The target is a primase-like DNA-binding domain-containing protein from Listeria, possibly just one domain of it: GLGMPKAVEKASSEYKSEMDVITAFIEDCCDVGEKQEVDVKVLYETYREWAKDNGQYLMSNTKFGKELGLKFEKKKTNSRRKYIGVALNKEYFKINMNF

The starting binder is a nanobody (VHH): EVQLVESGGGLVQPGGSLRLSCAASGFPFRLNGYAWFRQAPGKEREFVAESRLTFLTDYGASVVGRFTMSRDDSKNTVYLQMNSLRAEDTAVYYCAATENPNLADDYEYWGQGTLVTVSS

Co-folded model of the target and the binder:
Amino acid sequence: GLGMPKAVEKASSEYKSEMDVITAFIEDCCDVGEKQEVDVKVLYETYREWAKDNGQYLMSNTKFGKELGLKFEKKKTNSRRKYIGVALNKEYFKINMNF
Amino acid sequence: EVQLVESGGGLVQPGGSLRLSCAASGFPFRLNGYAWFRQAPGKEREFVAESRLTFLTDYGASVVGRFTMSRDDSKNTVYLQMNSLRAEDTAVYYCAATENPNLADDYEYWGQGTLVTVSS
Repeated sequence: GLGMPKAVEKASSEYKSEMDVITAFIEDCCDVGEKQEVDVKVLYETYREWAKDNGQYLMSNTKFGKELGLKFEKKKTNSRRKYIGVALNKEYFKINMNF
Repeated sequence: EVQLVESGGGLVQPGGSLRLSCAASGFPFRLNGYAWFRQAPGKEREFVAESRLTFLTDYGASVVGRFTMSRDDSKNTVYLQMNSLRAEDTAVYYCAATENPNLADDYEYWGQGTLVTVSS
């Protein structure tokens, strides 16, 4: 064929759309910086609430964790896991949510 | 000044129930993370329950299914309903709070504690 196969184009477009949602969540709700930290559970549950309020795609915990792990390092301390480099900004989150 | 005052502790028989309260003042309740911890004599402090961002509640493995944490925003109060109590639940229970809901182990404010004794 002279063009890309439809399956390749669809898969590429779906992946890009999922990454766009993660980018939007981070832009709407988070601070990014080397000293930022957030519990993995806090970030996922906050994403879920944001996605529901904003009509965005709801990823599973596993999928979200995998995609976020590509952007931000995960560390385990004691009984908890955290992302390094990102944190919830509660004032941005408050503005972008129905609280 | 943020202040946390626990109440509701006491002596209770195994299998019984108690409800602990923690009254918070000096900061808007909805913007904080809140938690319950406990410490038995000679033991390290143990995580019991937490409530962050009004929609995230989590429990320690030793209490899940028996304890329920709740919040009453109108009274700036968090509660810990403790059911099916066991001798190993005997401890001083502490309420803790933070202005930063991002991290569970970084609580800035602590109450004085309330003693719970589970004994025949």

Residues are numbered sequentially along each chain, not by an antibody scheme. Every structure here is computed, and every statement about binding is inferred from those models rather than measured.

The site mixes charged and nonpolar groups. In the binder's CDR2 loop, Glu50, Arg52 and Asp58 form salt bridges with target Arg80, Asp39 and Lys41, respectively, while Phe55 and Leu56 lie against a target helix. CDR3 meets the target's strand residues Glu37 to Asp39, Ala87 and Leu88. Each variant is made from the best design so far and compared with it. Replacements are always in the binder and carry forward only where stated.

What does L31Y+N102W do? Leu31 in CDR1 has no steady contact. Asn102 in CDR3 rests against target Val38, Ala87 and Leu88 and hydrogen-bonds to the backbones of Asp39 and Leu88.

Prediction: The variant is a poorer predicted binder, with no reliable placement on the target. Tryptophan may be too large for the asparagine's niche, though Tyr31 could contribute.

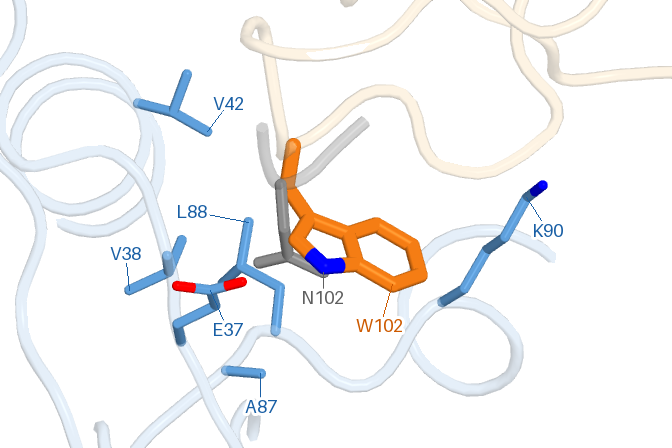
N102W near target Val38, Ala87 and Leu88, with the old side chain gray, the new one orange and target residues blue. Each close-up shows one of several predicted models, with close polar atoms joined by dashes; the text goes by what most predictions agree on, which may be fewer bonds.

How does N102F+L103R fare? Asn102 bonds to the target's strands, and Leu103 touches target Glu37 and Val38.

Prediction: It is expected to be a much weaker binder, and its pose is uncertain. Phenylalanine cannot supply a side-chain hydrogen bond to target Leu88, which may account for part of the loss.

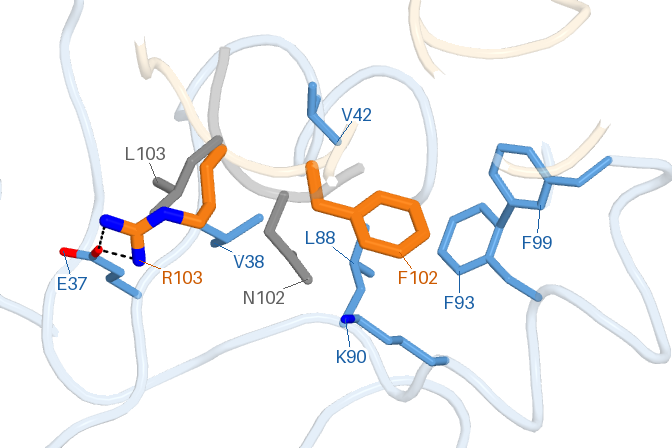
N102F+L103R beside target Glu37, Val38 and Leu88.

What follows from F55H+N102H+D105L? Phe55 contacts target Glu45, Thr46, Glu49 and Phe93, Asn102 sits on the strands, and Asp105 grazes target Asn78 and Arg80.

Prediction: The combination is predicted to be severely damaging. No dependable complex emerges. Histidine may reproduce neither phenylalanine's nonpolar packing nor asparagine's bonding geometry.

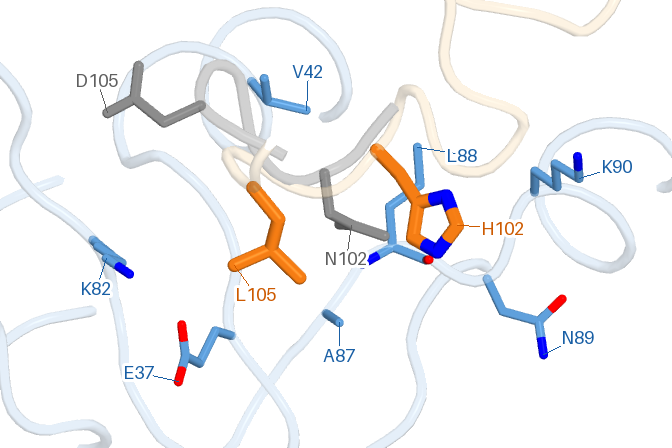
N102H+D105L, overlaid on the earlier pose, with target Lys82, Ala87 and Leu88.

What happens with N32Y+E108K? Neither Asn32 in CDR1 nor Glu108 in CDR3 consistently touches the target.

Prediction: This is a better predicted binder, and both replacements are kept. Neither new residue makes steady contact, but the pose shifts, and target Phe93 now meets binder Pro101 instead of Phe55. The contacts do not explain the gain; loop shape or overall charge might.

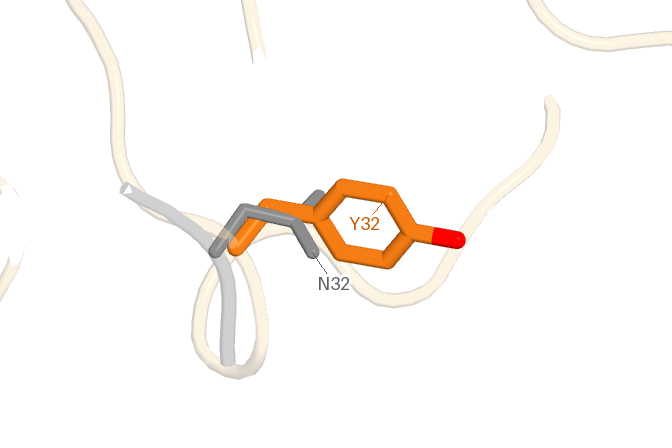
N32Y, with no target residue close enough to be drawn.

What is the effect of T54P+A104F? Thr54 in CDR2 has no regular partner. Ala104 in CDR3 touches target Arg80 and hydrogen-bonds through its backbone to target Asp39.

Prediction: The pair is expected to give a weaker binder. Pro54 reaches target Met97 and Phe99, and Phe104 lies against target Asp39 and Arg80, but the backbone hydrogen bond disappears. The added packing may not repay that loss in these surroundings.

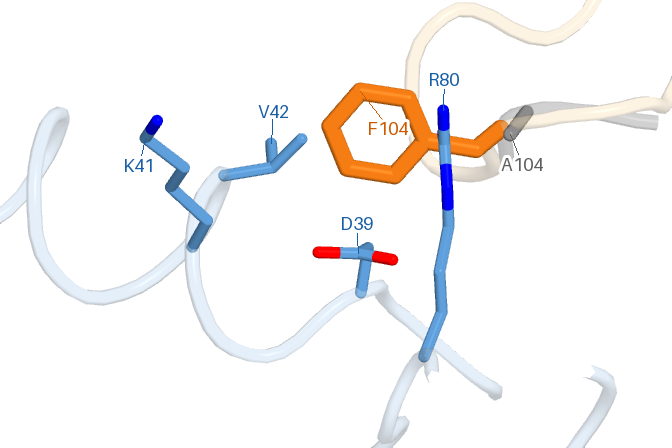
A104F among target Asp39, Val42 and Arg80.

What about T54P+L56Y? Thr54 lacks a steady contact, while Leu56 lies against target Lys41, Val42 and Glu45.

Prediction: The replacements are predicted to be tolerated, with about the same binding, and are not kept. Tyr56 retains leucine's partners and Pro54 touches target Met97, while binder Asp58 loses its packing against target Lys41. Small gains and losses may cancel.

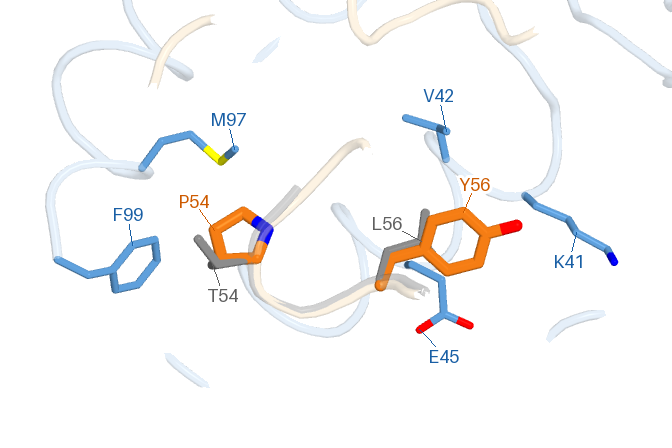
T54P+L56Y with target Lys41, Val42, Glu45 and Met97.

How does F55Q+N102V compare? Phe55 now contacts target Glu45, Thr46, Glu49 and Tyr92, and Asn102 still bonds to target Asp39 and Leu88.

Prediction: A far poorer predicted binder results, without a trustworthy pose. Even compact valine lacks asparagine's amide, so hydrogen bonding may matter at 102 as well as size. Losing the ring at 55 could be equally responsible.

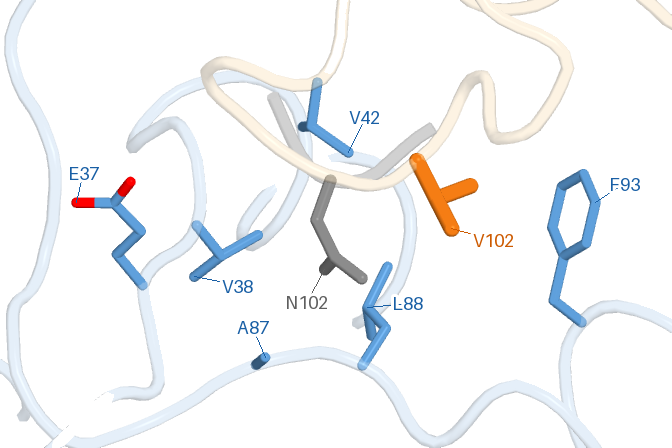
N102V near target Val38, Ala87 and Leu88.

What does D58R+L103N change? Asp58 forms a salt bridge with target Lys41, and Leu103 covers target Glu37 and Val38.

Prediction: This variant is expected to be a much weaker binder and cannot be placed with confidence. Arginine probably repels the lysine, while asparagine offers the strand less nonpolar surface.

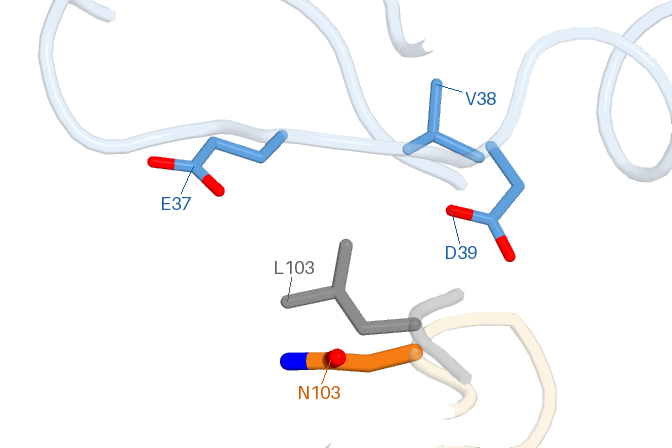
L103N, superimposed on the earlier pose, beside target Glu37, Val38 and Asp39.

What comes of R52S+T54S? Arg52 pairs with target Asp39 but also sits near the like-charged target Arg80. Thr54 has no stable partner.

Prediction: The two serines are predicted to be highly damaging, leaving the binding geometry unresolved. A plausible reason is that a salt bridge and a large side chain vanish with nothing to compensate.

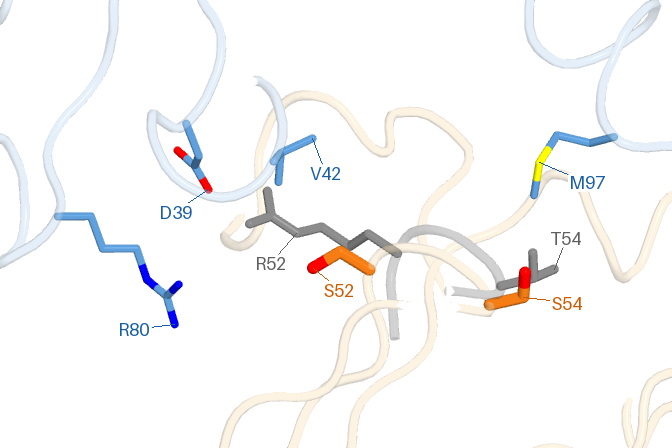
R52S+T54S with target Asp39, Val42, Arg80 and Met97.

How does R30F+L56W+D58G turn out? Arg30 in CDR1 brushes target Met97, Leu56 rests on the helix, and Asp58 pairs with target Lys41.

Prediction: It is a much poorer predicted binder, with no convincing docked arrangement. Glycine removes the salt bridge, and tryptophan may crowd a spot that accepts tyrosine, but their effects cannot be separated.

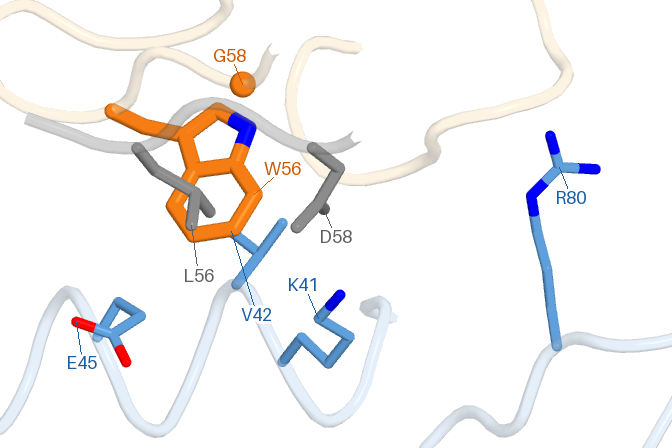
L56W+D58G near target Lys41, Val42 and Glu45.

What happens with R52A+A104M? Both original residues engage target Asp39, Arg52 by a salt bridge and Ala104 through its backbone, and both lie near target Arg80.

Prediction: A weaker binder is expected. Ala52 makes no lasting contact, and Met104 only skims target Val42 and Arg80. Methionine apparently offers too little to replace the two lost links to target Asp39.

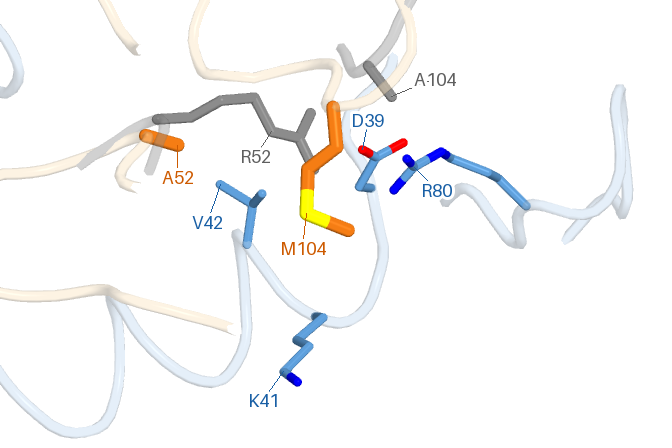
R52A+A104M among target Asp39, Val42 and Arg80.

What is the result of R30W+E50R+E99D? Arg30 lightly touches target Met97, Glu50 pairs with target Arg80, and Glu99 in CDR3 currently has no steady contact.

Prediction: The set is predicted to be very damaging and yields no reliable pose. Charge reversal opposite target Arg80 is the likeliest cause, although it is not tested alone.

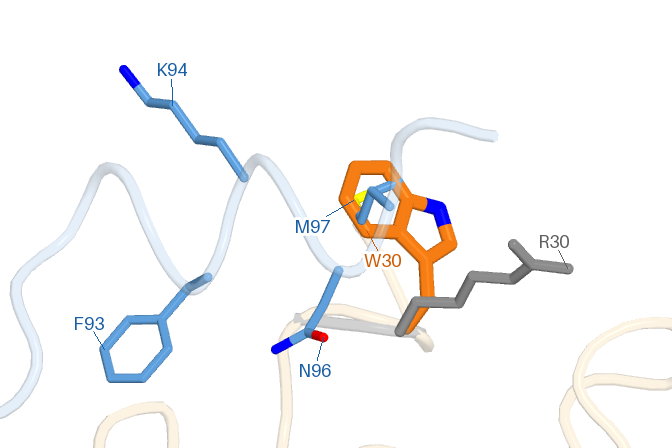
R30W, laid onto the earlier pose, near target Phe93, Lys94 and Met97.

How does F55R+L56D+D58W fare? Phe55 and Leu56 cover the target helix, including Val42, Glu45 and Glu49, and binder Asp58 pairs with target Lys41.

Prediction: The variant is expected to be a far weaker binder, and its placement is uncertain. Two nonpolar residues become charged and a salt-bridge partner disappears, which probably undoes much of the grip on the helix.

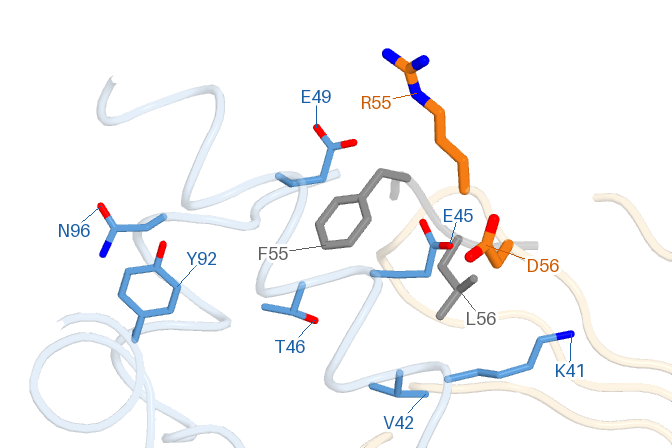
F55R+L56D with target Lys41, Val42, Glu45, Glu49 and Tyr92.

What does R52S+T54P+A104F do? Arg52 and Ala104 still bond to target Asp39 next to target Arg80, and Thr54 has no consistent contact.

Prediction: The combination is predicted to be advantageous, and all three replacements carry forward. Ser52 grazes target Phe93, Pro54 meets target Met97 and Phe99, and Phe104 lies against target Val42 and Arg80. Binder Asn102 and Leu103 also gain contacts with target Phe93 and Lys82, respectively.

Only R52S separates this variant from the unfavorable T54P+A104F, so serine helps here despite the poor showing of R52S+T54S. Removing arginine may make room for the phenyl ring and ease repulsion from target Arg80, while the new packing compensates for the lost salt bridge.

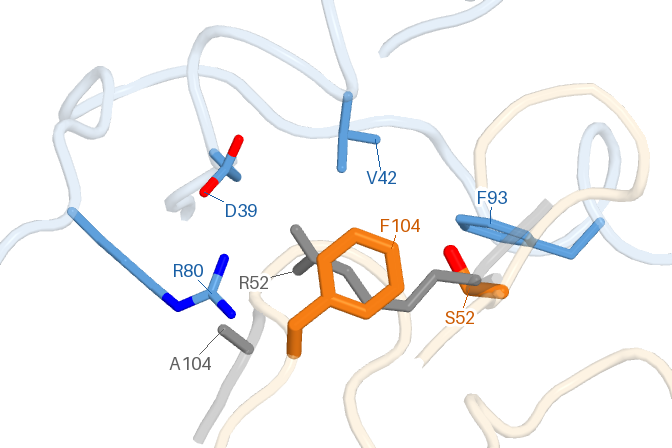
R52S+A104F with target Asp39, Val42, Arg80 and Phe93.

What follows from D58A+P101G? Asp58 holds its salt bridge to target Lys41, and Pro101 in CDR3 rests against target Phe93.

Prediction: This is a much poorer predicted binder, with no well-defined pose. Alanine cannot form the salt bridge, and glycine may both give up packing and loosen CDR3.

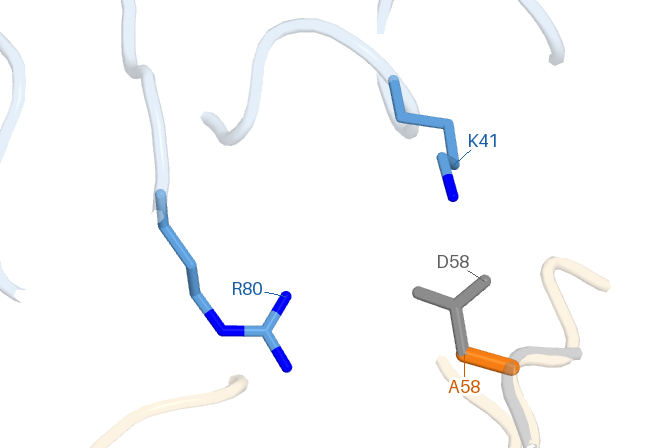
D58A, overlaid on the earlier pose, with target Lys41 and Arg80.

How does L53G+L56Y compare? Leu53 in CDR2 contacts target Tyr92 and Phe93, and Leu56 contacts target Lys41, Val42 and Glu45.

Prediction: It is expected to be a much stronger binder, and both replacements are kept. Gly53 only brushes its former partners, while Tyr56 retains all of leucine's. Pro54 gains target Tyr92 and Ile95, and Phe55 trades target Glu45 for Trp50. Glycine may let the loop settle so that its neighbors fit better. The neutral result of T54P+L56Y supports this reading, but it comes from a different background, so tyrosine may contribute too.

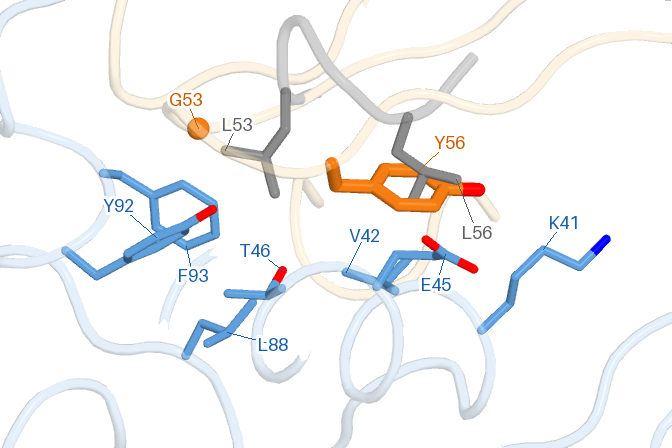
L53G+L56Y with target Lys41, Val42, Glu45, Tyr92 and Phe93.

What comes of S52D+G53R+F104V? Ser52 and Gly53 both graze target Tyr92 and Phe93. Ser52 also brushes target Val42, against which Phe104 packs.

Prediction: These replacements are predicted to be severely damaging, and no dependable complex is modelled. Larger, charged residues may not fit at 52 and 53, and valine may leave the ring's space unfilled.

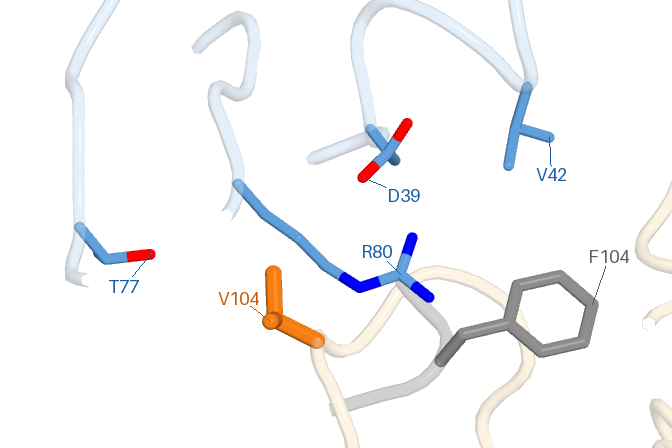
F104V, superimposed on the earlier pose, near target Asp39, Val42 and Arg80.

The best design overall, a far better predicted binder than the start, carries N32Y+R52S+L53G+T54P+L56Y+A104F+E108K: EVQLVESGGGLVQPGGSLRLSCAASGFPFRLYGYAWFRQAPGKEREFVAESSGPFYTDYGASVVGRFTMSRDDSKNTVYLQMNSLRAEDTAVYYCAATENPNLFDDYKYWGQGTLVTVSS

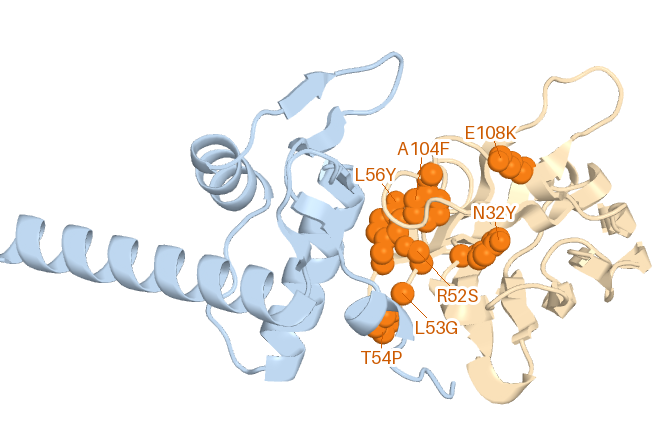
The final complex, with the target pale blue, the binder pale orange and side chains that differ from the start as orange spheres.

In this confidently modelled interface, the predictions favor ring-shaped side chains against the target's helices. Binder Phe55 meets target Thr46, Glu49, Trp50, Asp53 and Tyr92, Tyr56 covers target Lys41, Val42 and Glu45, and Phe104 touches target Val42. Pro54 rests on target Tyr92, Ile95 and Met97, and Pro101 on target Phe93. Small residues at binder positions 52 and 53 appear to make room for this packing, with Ser52 favored only in the company of Pro54 and Phe104.

On the strands, the models favor a compact amide at binder position 102, bonded to the target backbone, with nonpolar Leu103 beside it. They also favor acidic residues at 50 and 58, opposite target Arg80 and Lys41. Further contacts come from binder Arg30 and Leu31 on target Lys94, and from framework Asp73 on target Met97.

The predictions argue against replacing binder Asn102, removing either acid, making 55 or 103 polar, or shrinking Arg52 without adding suitable packing nearby. Each of these warnings rests on variants with several replacements, so the cost of any one alone remains an inference.